Student: The target is a transcriptional regulator from Alphaproteobacteria, possibly just one domain of it: MLSGIQIKMARSALDWSLKDLADACGLSEKTIRRLESERMIQSTTVKTLTLVKSTLEAAGIEFLGTPDDRPGIRIGRPSSKCE

The starting nanobody is: QVQLVESGGGLVQAGGTLKLSCAASGSLSSFISLAWYRQAPGKQRELVASIGIVDGTNYADSVKGRFTISKDNAENTLYLRMNSLKPEDTAVYYCKAKYAYRGDRPDYWGQGTQVTVSS

The predicted pose of the binder on its target:
């Protein structure tokens, strides 16, 4: 379970625009903008949310807390330059 | 510095199938996204399909259900399988690769491959 602000935090930490995240996920910018606007991303977007979460985790983001309890991120090492 | 080379284009009758390939000189896993674009004469280049880091896919409405994007990281090759081709799909098809911003890396484009669909 993620909040829109956790996605925005993660994207900002990577210095990615909305377009960069959309491209990385294979989603539209409209979809990313919608997800970032939701206080609690609901189960009706579970497939899309999983894709965004996995993409950001692959880029080095660890998600902490929940939408209702200290939502946050931890920044890992940047992805390898060779990967 | 990364080179992208498309192949597999050609002339096909309506209803036919083609599979485009885009060979990369570097690792595909280094890109945040890979995509196919197309440009018909007198039109703007448009997105056809894209695939993200974790294989999420996005398709233009005009090609959904007919085209499939895929990649093979071991072969460093991006694919577009095009089924049920229509004359409206006639265009030069380009592959595109994009790095995330870290070290100011540009988008990379291939030279394009012509697809012509006759009625």
């Amino acid at each position: 379970m993620l909040s829109g602000i956790q996605i925005k935090m993660a994207r900002s930490a990577l210095d990615w625009s909305l377009k960069d995240l959309a491209d990385a996920c294979g989603l539209s910018e409209k979809t990313i903008r919608r997800l970032e606007s939701e206080r609690m991303i609901q189960s009706t977007t579970v497939k899309t949310l999983t894709l965004v979460k996995s993409t950001l985790e692959a880029a080095g983001i660890e998600f902490l807390g929940t939408p209702d309890d200290r939502p946050g991120i931890r920044i890992g090492r940047p992805s390898s330059k060779c990967e | 510095q990364v080179q992208l080379v498309e192949s597999g284009g050609g002339l096909v009758q309506a209803g036919g199938t083609l599979k485009l390939s885009c060979a990369a000189s570097g690792s595909l896993s280094s890109f945040i996204s890979l995509a196919w674009y197309r440009q018909a004469p007198g039109k703007q280049r448009e997105l056809v399909a894209s695939i993200g880091i974790v294989d999420g896919t996005n398709y233009a409405d005009s090609v959904k259900g007919r085209f499939t994007i895929s990649k093979d990281n071991a072969e460093n090759t991006l694919y577009l399988r095009m089924n049920s081709l229509k004359p409206e799909d006639t265009a030069v098809y380009y592959c595109k690769a994009k790095y995330a911003y870290r070290g100011d890396r540009p988008d990379y484009w291939g030279q394009g491959t012509q697809v012509t669909v006759s009625s």

Tutor: All the structures and binding outcomes here are computed predictions, not measurements.

Student: What do the binder changes S30F in CDR1 and K98F in CDR3 do?

Tutor: The starting design has no reliable placement on the target, so its contacts are unknown. The pair is predicted to be roughly neutral, the placement stays uncertain, and the start remains our template.

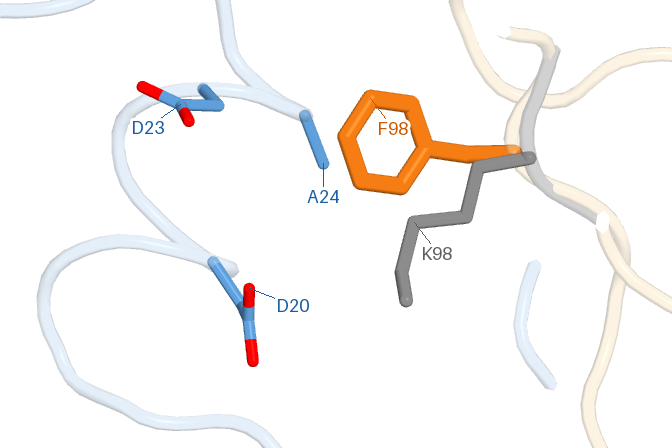
K98F near target D20, D23 and A24, with the old binder overlaid on the new pose (old side chain gray, new orange, target blue). The close-ups each come from a single predicted structure, whose polar contacts are dashed; a bond that most other predictions lack is treated as absent in the text.

Student: And G52S with V54D, in CDR2?

Tutor: Their original contacts are also unknown. The mutant ranks worse, with no trustworthy pose to explain why.

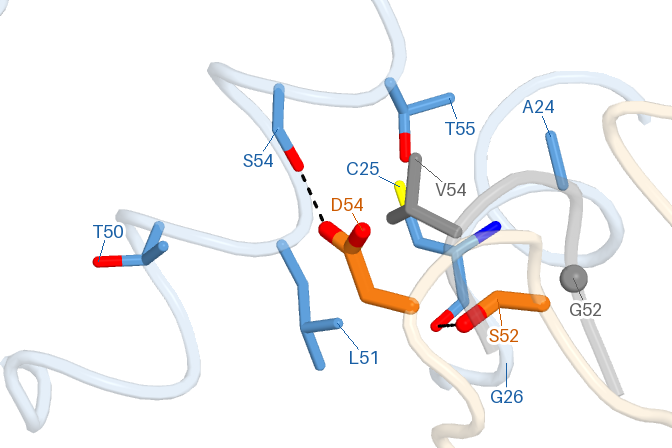
G52S and V54D near target A24, C25, L51 and S54.

Student: What if G52S comes with S33N in CDR1?

Tutor: Again there are no contacts to start from. Computed binding goes down. Both G52S mutants lose ground, but neither isolates that change.

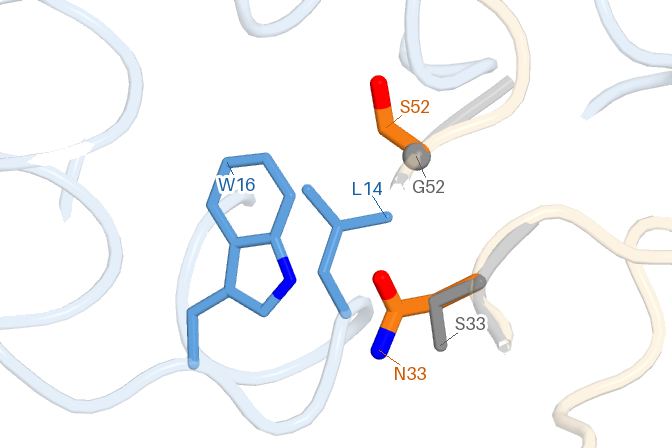
G52S and S33N near target L14 and W16, with the old binder overlaid on the new pose.

Student: How about I32Y in CDR1?

Tutor: I32 has no defined partners in this template. The change is predicted to be deleterious, and the pose is too uncertain to suggest a cause.

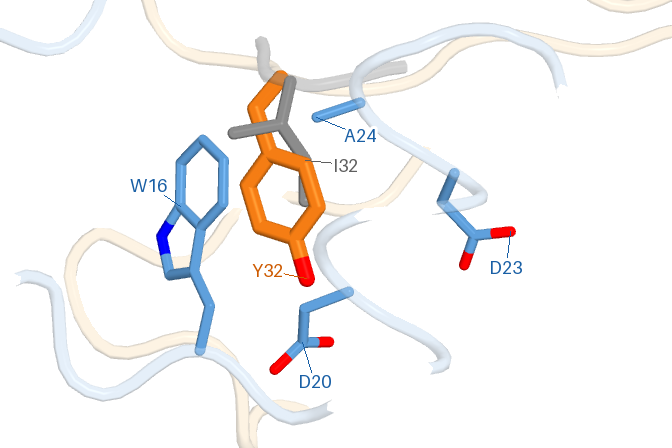
I32Y near target W16, D20, D23 and A24.

Student: And I53M in CDR2?

Tutor: I53 cannot be placed either. The mutant ranks better and becomes the template. A pose emerges, with M53 against target W16, A24, A58 and A59 and its backbone hydrogen-bonded to that of A24. The longer, unbranched methionine probably reaches further into this hydrophobic patch.

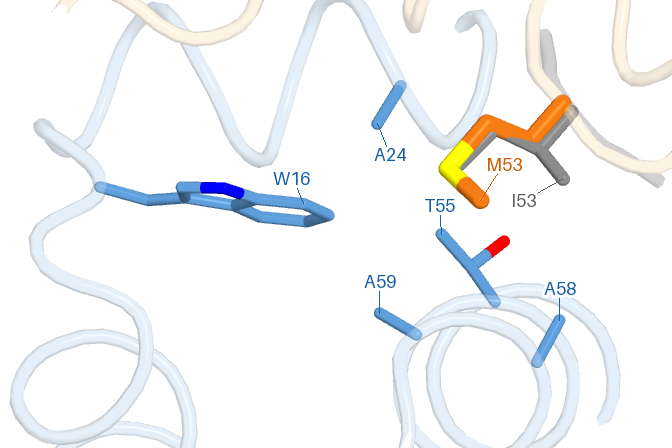
I53M near target W16, A24, T55, A58 and A59.

Student: What about G56V with T57Y in the same loop?

Tutor: G56 grazes target C25, G26 and L51, and T57 grazes G26. Computed binding drops sharply, and the pose becomes unreliable. The loop may need glycine's small size or flexibility, though the tyrosine could also be responsible.

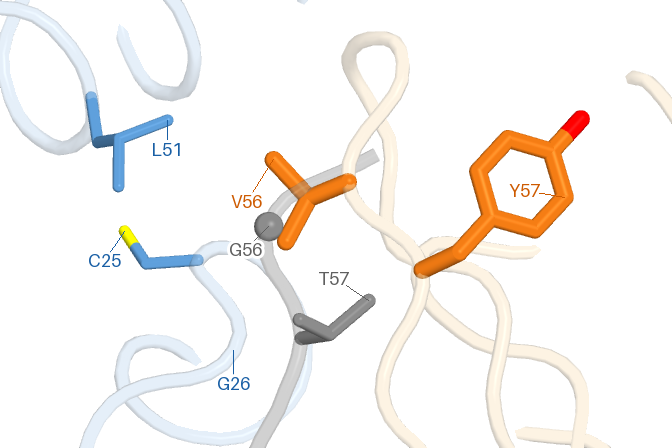
G56V and T57Y near target C25, G26 and L51.

Student: And their neighbors, D55G with N58V?

Tutor: D55 has no lasting contact, while N58 brushes target G26. The modelled interface improves, and both changes are kept. V58 rests on target G26 and L27, which may suit a nonpolar side chain, while G55 stays unengaged. Binder V54 trades target T55 for L51, and M53 leaves target W16. Neither change can take sole credit.

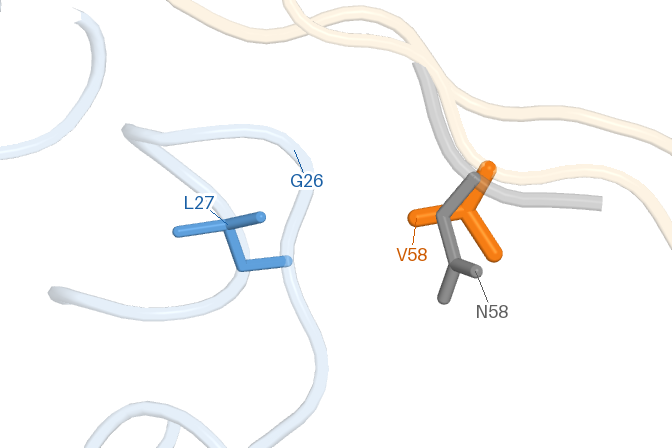
N58V beside target G26 and L27.

Student: What does S33A do with P106E in CDR3?

Tutor: S33 lies against target D23, and P106 has no stable partner. The pair is predicted to boost binding and joins the template. A33 still meets D23, and E106 stays unengaged. Binder K98 is no longer close to target K19, so less charge repulsion may be the reason.

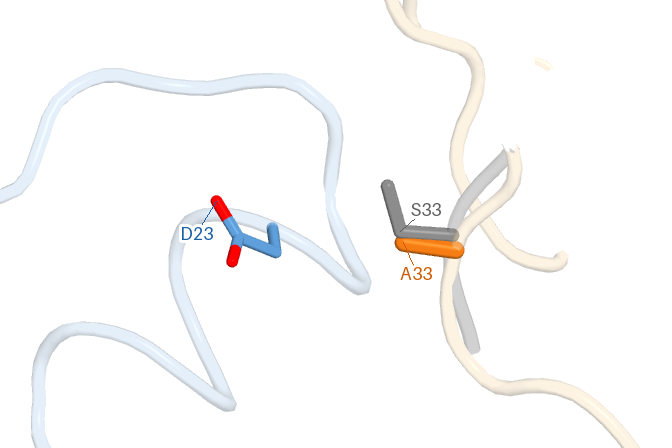
S33A beside target D23.

Student: How does I32M with K98R fare?

Tutor: I32 sits against target W16, D20 and A24, and K98 forms salt bridges with target D20 and D23. The mutant ranks far worse. Those contacts persist, but R98 lies near target K19, and binder A100 loses its backbone hydrogen bond to W16. Repulsion and that lost bond may both contribute.

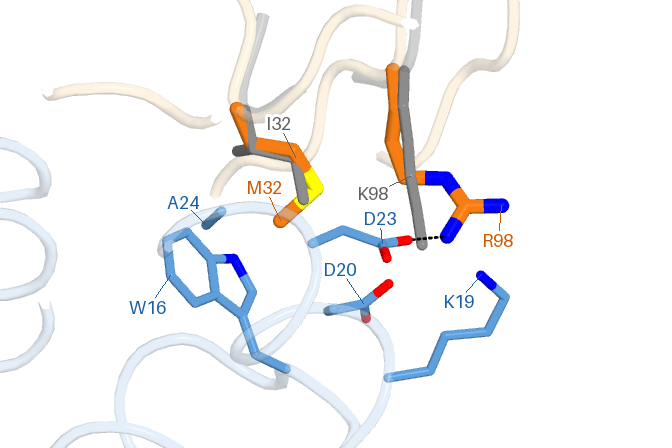
I32M and K98R near target W16, K19, D20, D23 and A24.

Student: And I32H with V54N?

Tutor: I32 has those same partners, and binder V54 touches target S54. The modelled interface deteriorates greatly, leaving no dependable pose. Both changes make a nonpolar contact more polar, a plausible cost at either site.

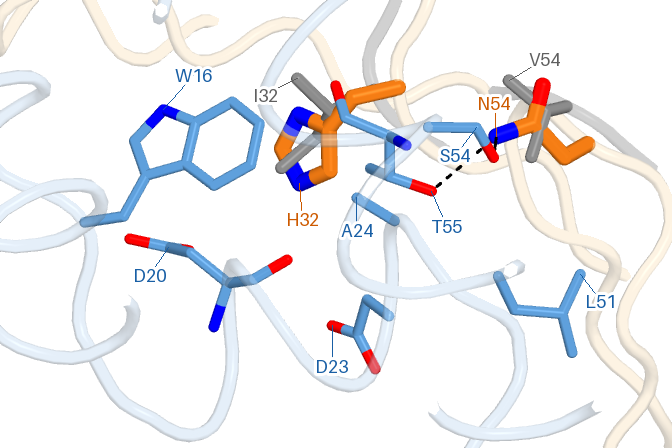
I32H and V54N near target W16, D20, A24, L51 and S54.

Student: What about S29R in CDR1 with Y101L in CDR3?

Tutor: S29 skims target S80 and C82, and Y101 skims target P78. Computed binding is about the same, so the template stands. R29 finds no steady partner and L101 only grazes target W16, so little seems gained or lost.

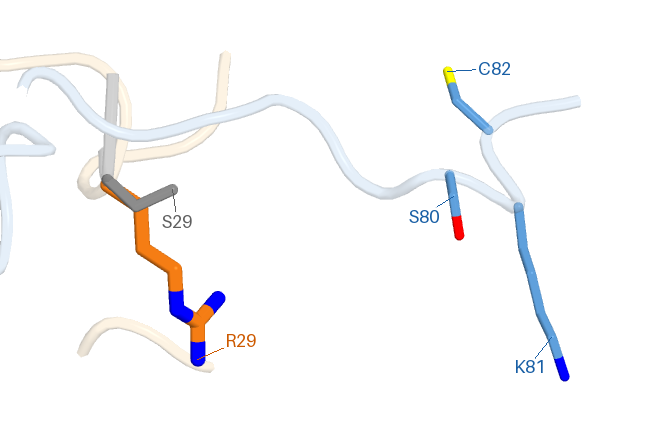
S29R near target S80, K81 and C82.

Student: And Y101F with G103P?

Tutor: Y101 has that light touch on P78, and G103 one on target D15. The pair is predicted to be beneficial and is carried forward. F101 nestles against target W16, A59 and P78. P103 makes no lasting contact, but binder R102 now leans on D15. Losing the hydroxyl may let the ring settle among nonpolar groups, and proline may stiffen the loop, but the effects cannot be separated.

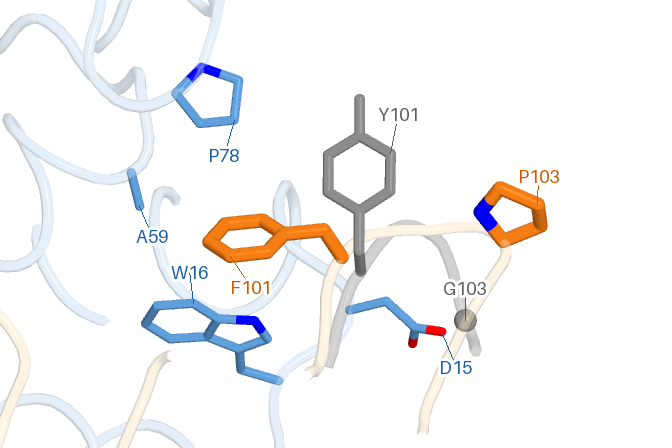
Y101F and G103P near target D15, W16, A59 and P78.

Student: What does I32R do?

Tutor: I32 still covers target W16, D20 and A24. The change is predicted to diminish binding greatly, and no reliable pose remains. Despite the acidic D20, this spot apparently prefers a compact hydrophobic side chain to a long, charged one.

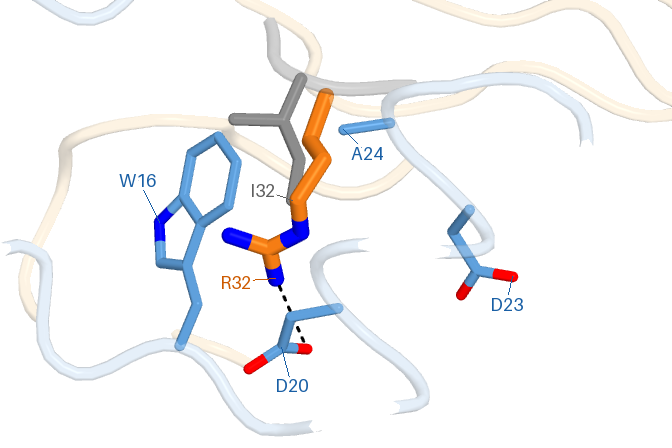
I32R near target W16, D20, D23 and A24.

Student: How about G56V with F101I?

Tutor: G56 brushes target C25, G26 and L51, and F101 engages W16, A59 and P78. The mutant ranks far worse. V56 meets L51 and binder M53 regains W16, but I101 has no stable contact. Binder I32, V54 and V58 also lose target A24, L51 and L27, respectively. Valine may displace its neighbors, and isoleucine may lack the ring's reach.

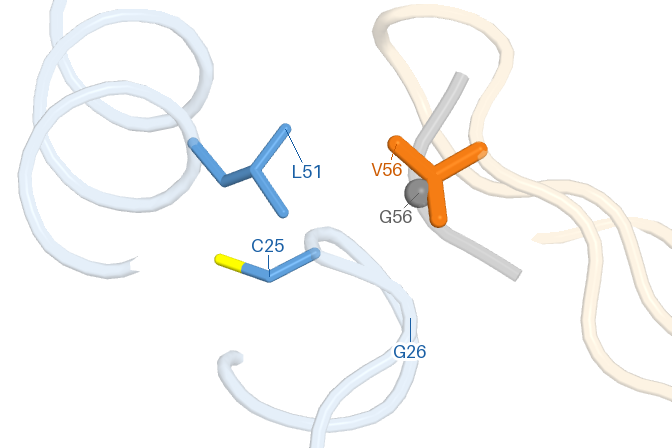
G56V near target C25, G26 and L51.

Student: And M53Q with K98R?

Tutor: In this template M53 contacts target A24, T55, A58 and A59, while K98 pairs with D20 and D23. Computed binding falls steeply. Q53 keeps only the backbone hydrogen bond to A24, and R98 loses D20 and sits near target K19. Lost hydrophobic packing and poorer charge pairing are both likely costs.

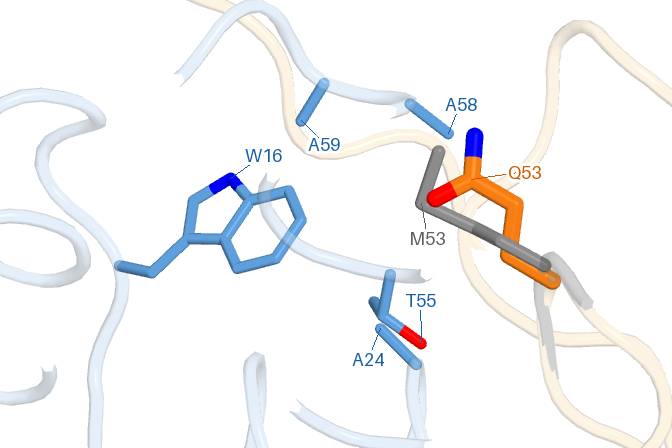
M53Q near target W16, A24, T55, A58 and A59.

Student: What about M53I with Y99F in CDR3?

Tutor: M53 has the contacts just described, and Y99 has no steady ones. The mutant ranks worse. I53 keeps target A24 and T55 but misses A58 and A59, F99 stays unengaged, and binder R102 loses target D15. Together with I53M, this suggests that methionine's reach matters.

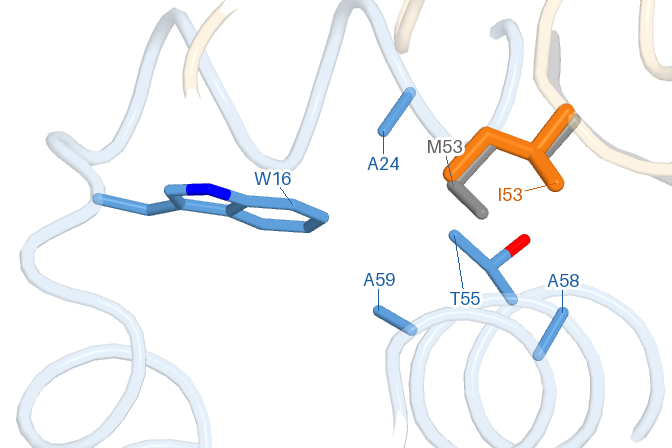
M53I near target W16, A24, T55, A58 and A59.

Student: And V54H?

Tutor: V54 rests on target L51 and S54. The change is predicted to be strongly deleterious. H54 hydrogen-bonds to the backbone of target S54 and touches S54 and T55, but gives up L51, while binder M53 loses target T55, A58 and A59. The bulkier ring probably pries methionine away, costing more than the new bond returns.

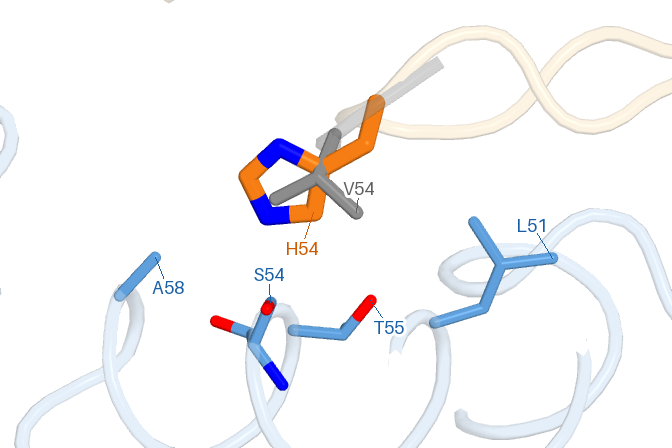
V54H near target L51, S54, T55 and A58.

Student: Which design ranks best overall?

Tutor: The template carrying S33A, I53M, D55G, N58V, Y101F, G103P and P106E. It ranks far better than the start and has a confidently predicted interface: QVQLVESGGGLVQAGGTLKLSCAASGSLSSFIALAWYRQAPGKQRELVASIGMVGGTVYADSVKGRFTISKDNAENTLYLRMNSLKPEDTAVYYCKAKYAFRPDREDYWGQGTQVTVSS

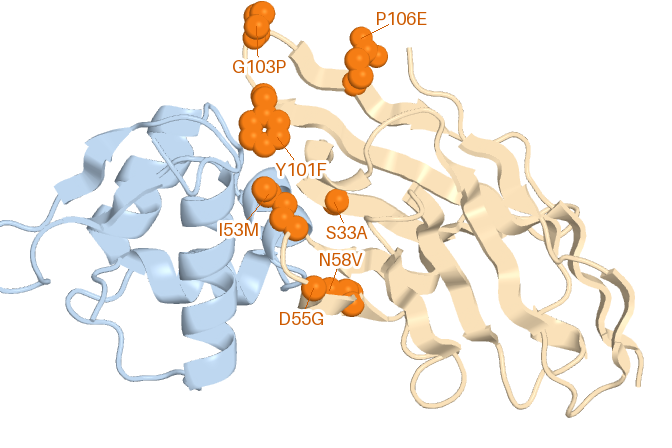
The final complex, with the target pale blue, the binder pale orange and side chains that differ from the start as orange spheres.

Student: So what does this target want from a binder?

Tutor: The predictions favor well-fitted nonpolar side chains around target W16, A24 and A59: compact isoleucine at binder position 32, flexible methionine at 53 and phenylalanine at 101. Small ones extend the surface, with binder V54 on target L51 and S54, V58 on G26 and L27, and A33 on D23.

They also favor positive charges facing the target's acidic helix residues, with binder K98 pairing with D20 and D23, and R105 with D20. Hydrogen bonds involving the backbone link binder M53, A100 and R102 to target A24, W16 and A13, respectively.

They argue against bulky or polar replacements at binder positions 32 and 54, and against isoleucine at 53. M53Q, G56V, F101I and K98R, which brings arginine near target K19, also look unfavorable, although each appears only alongside another change.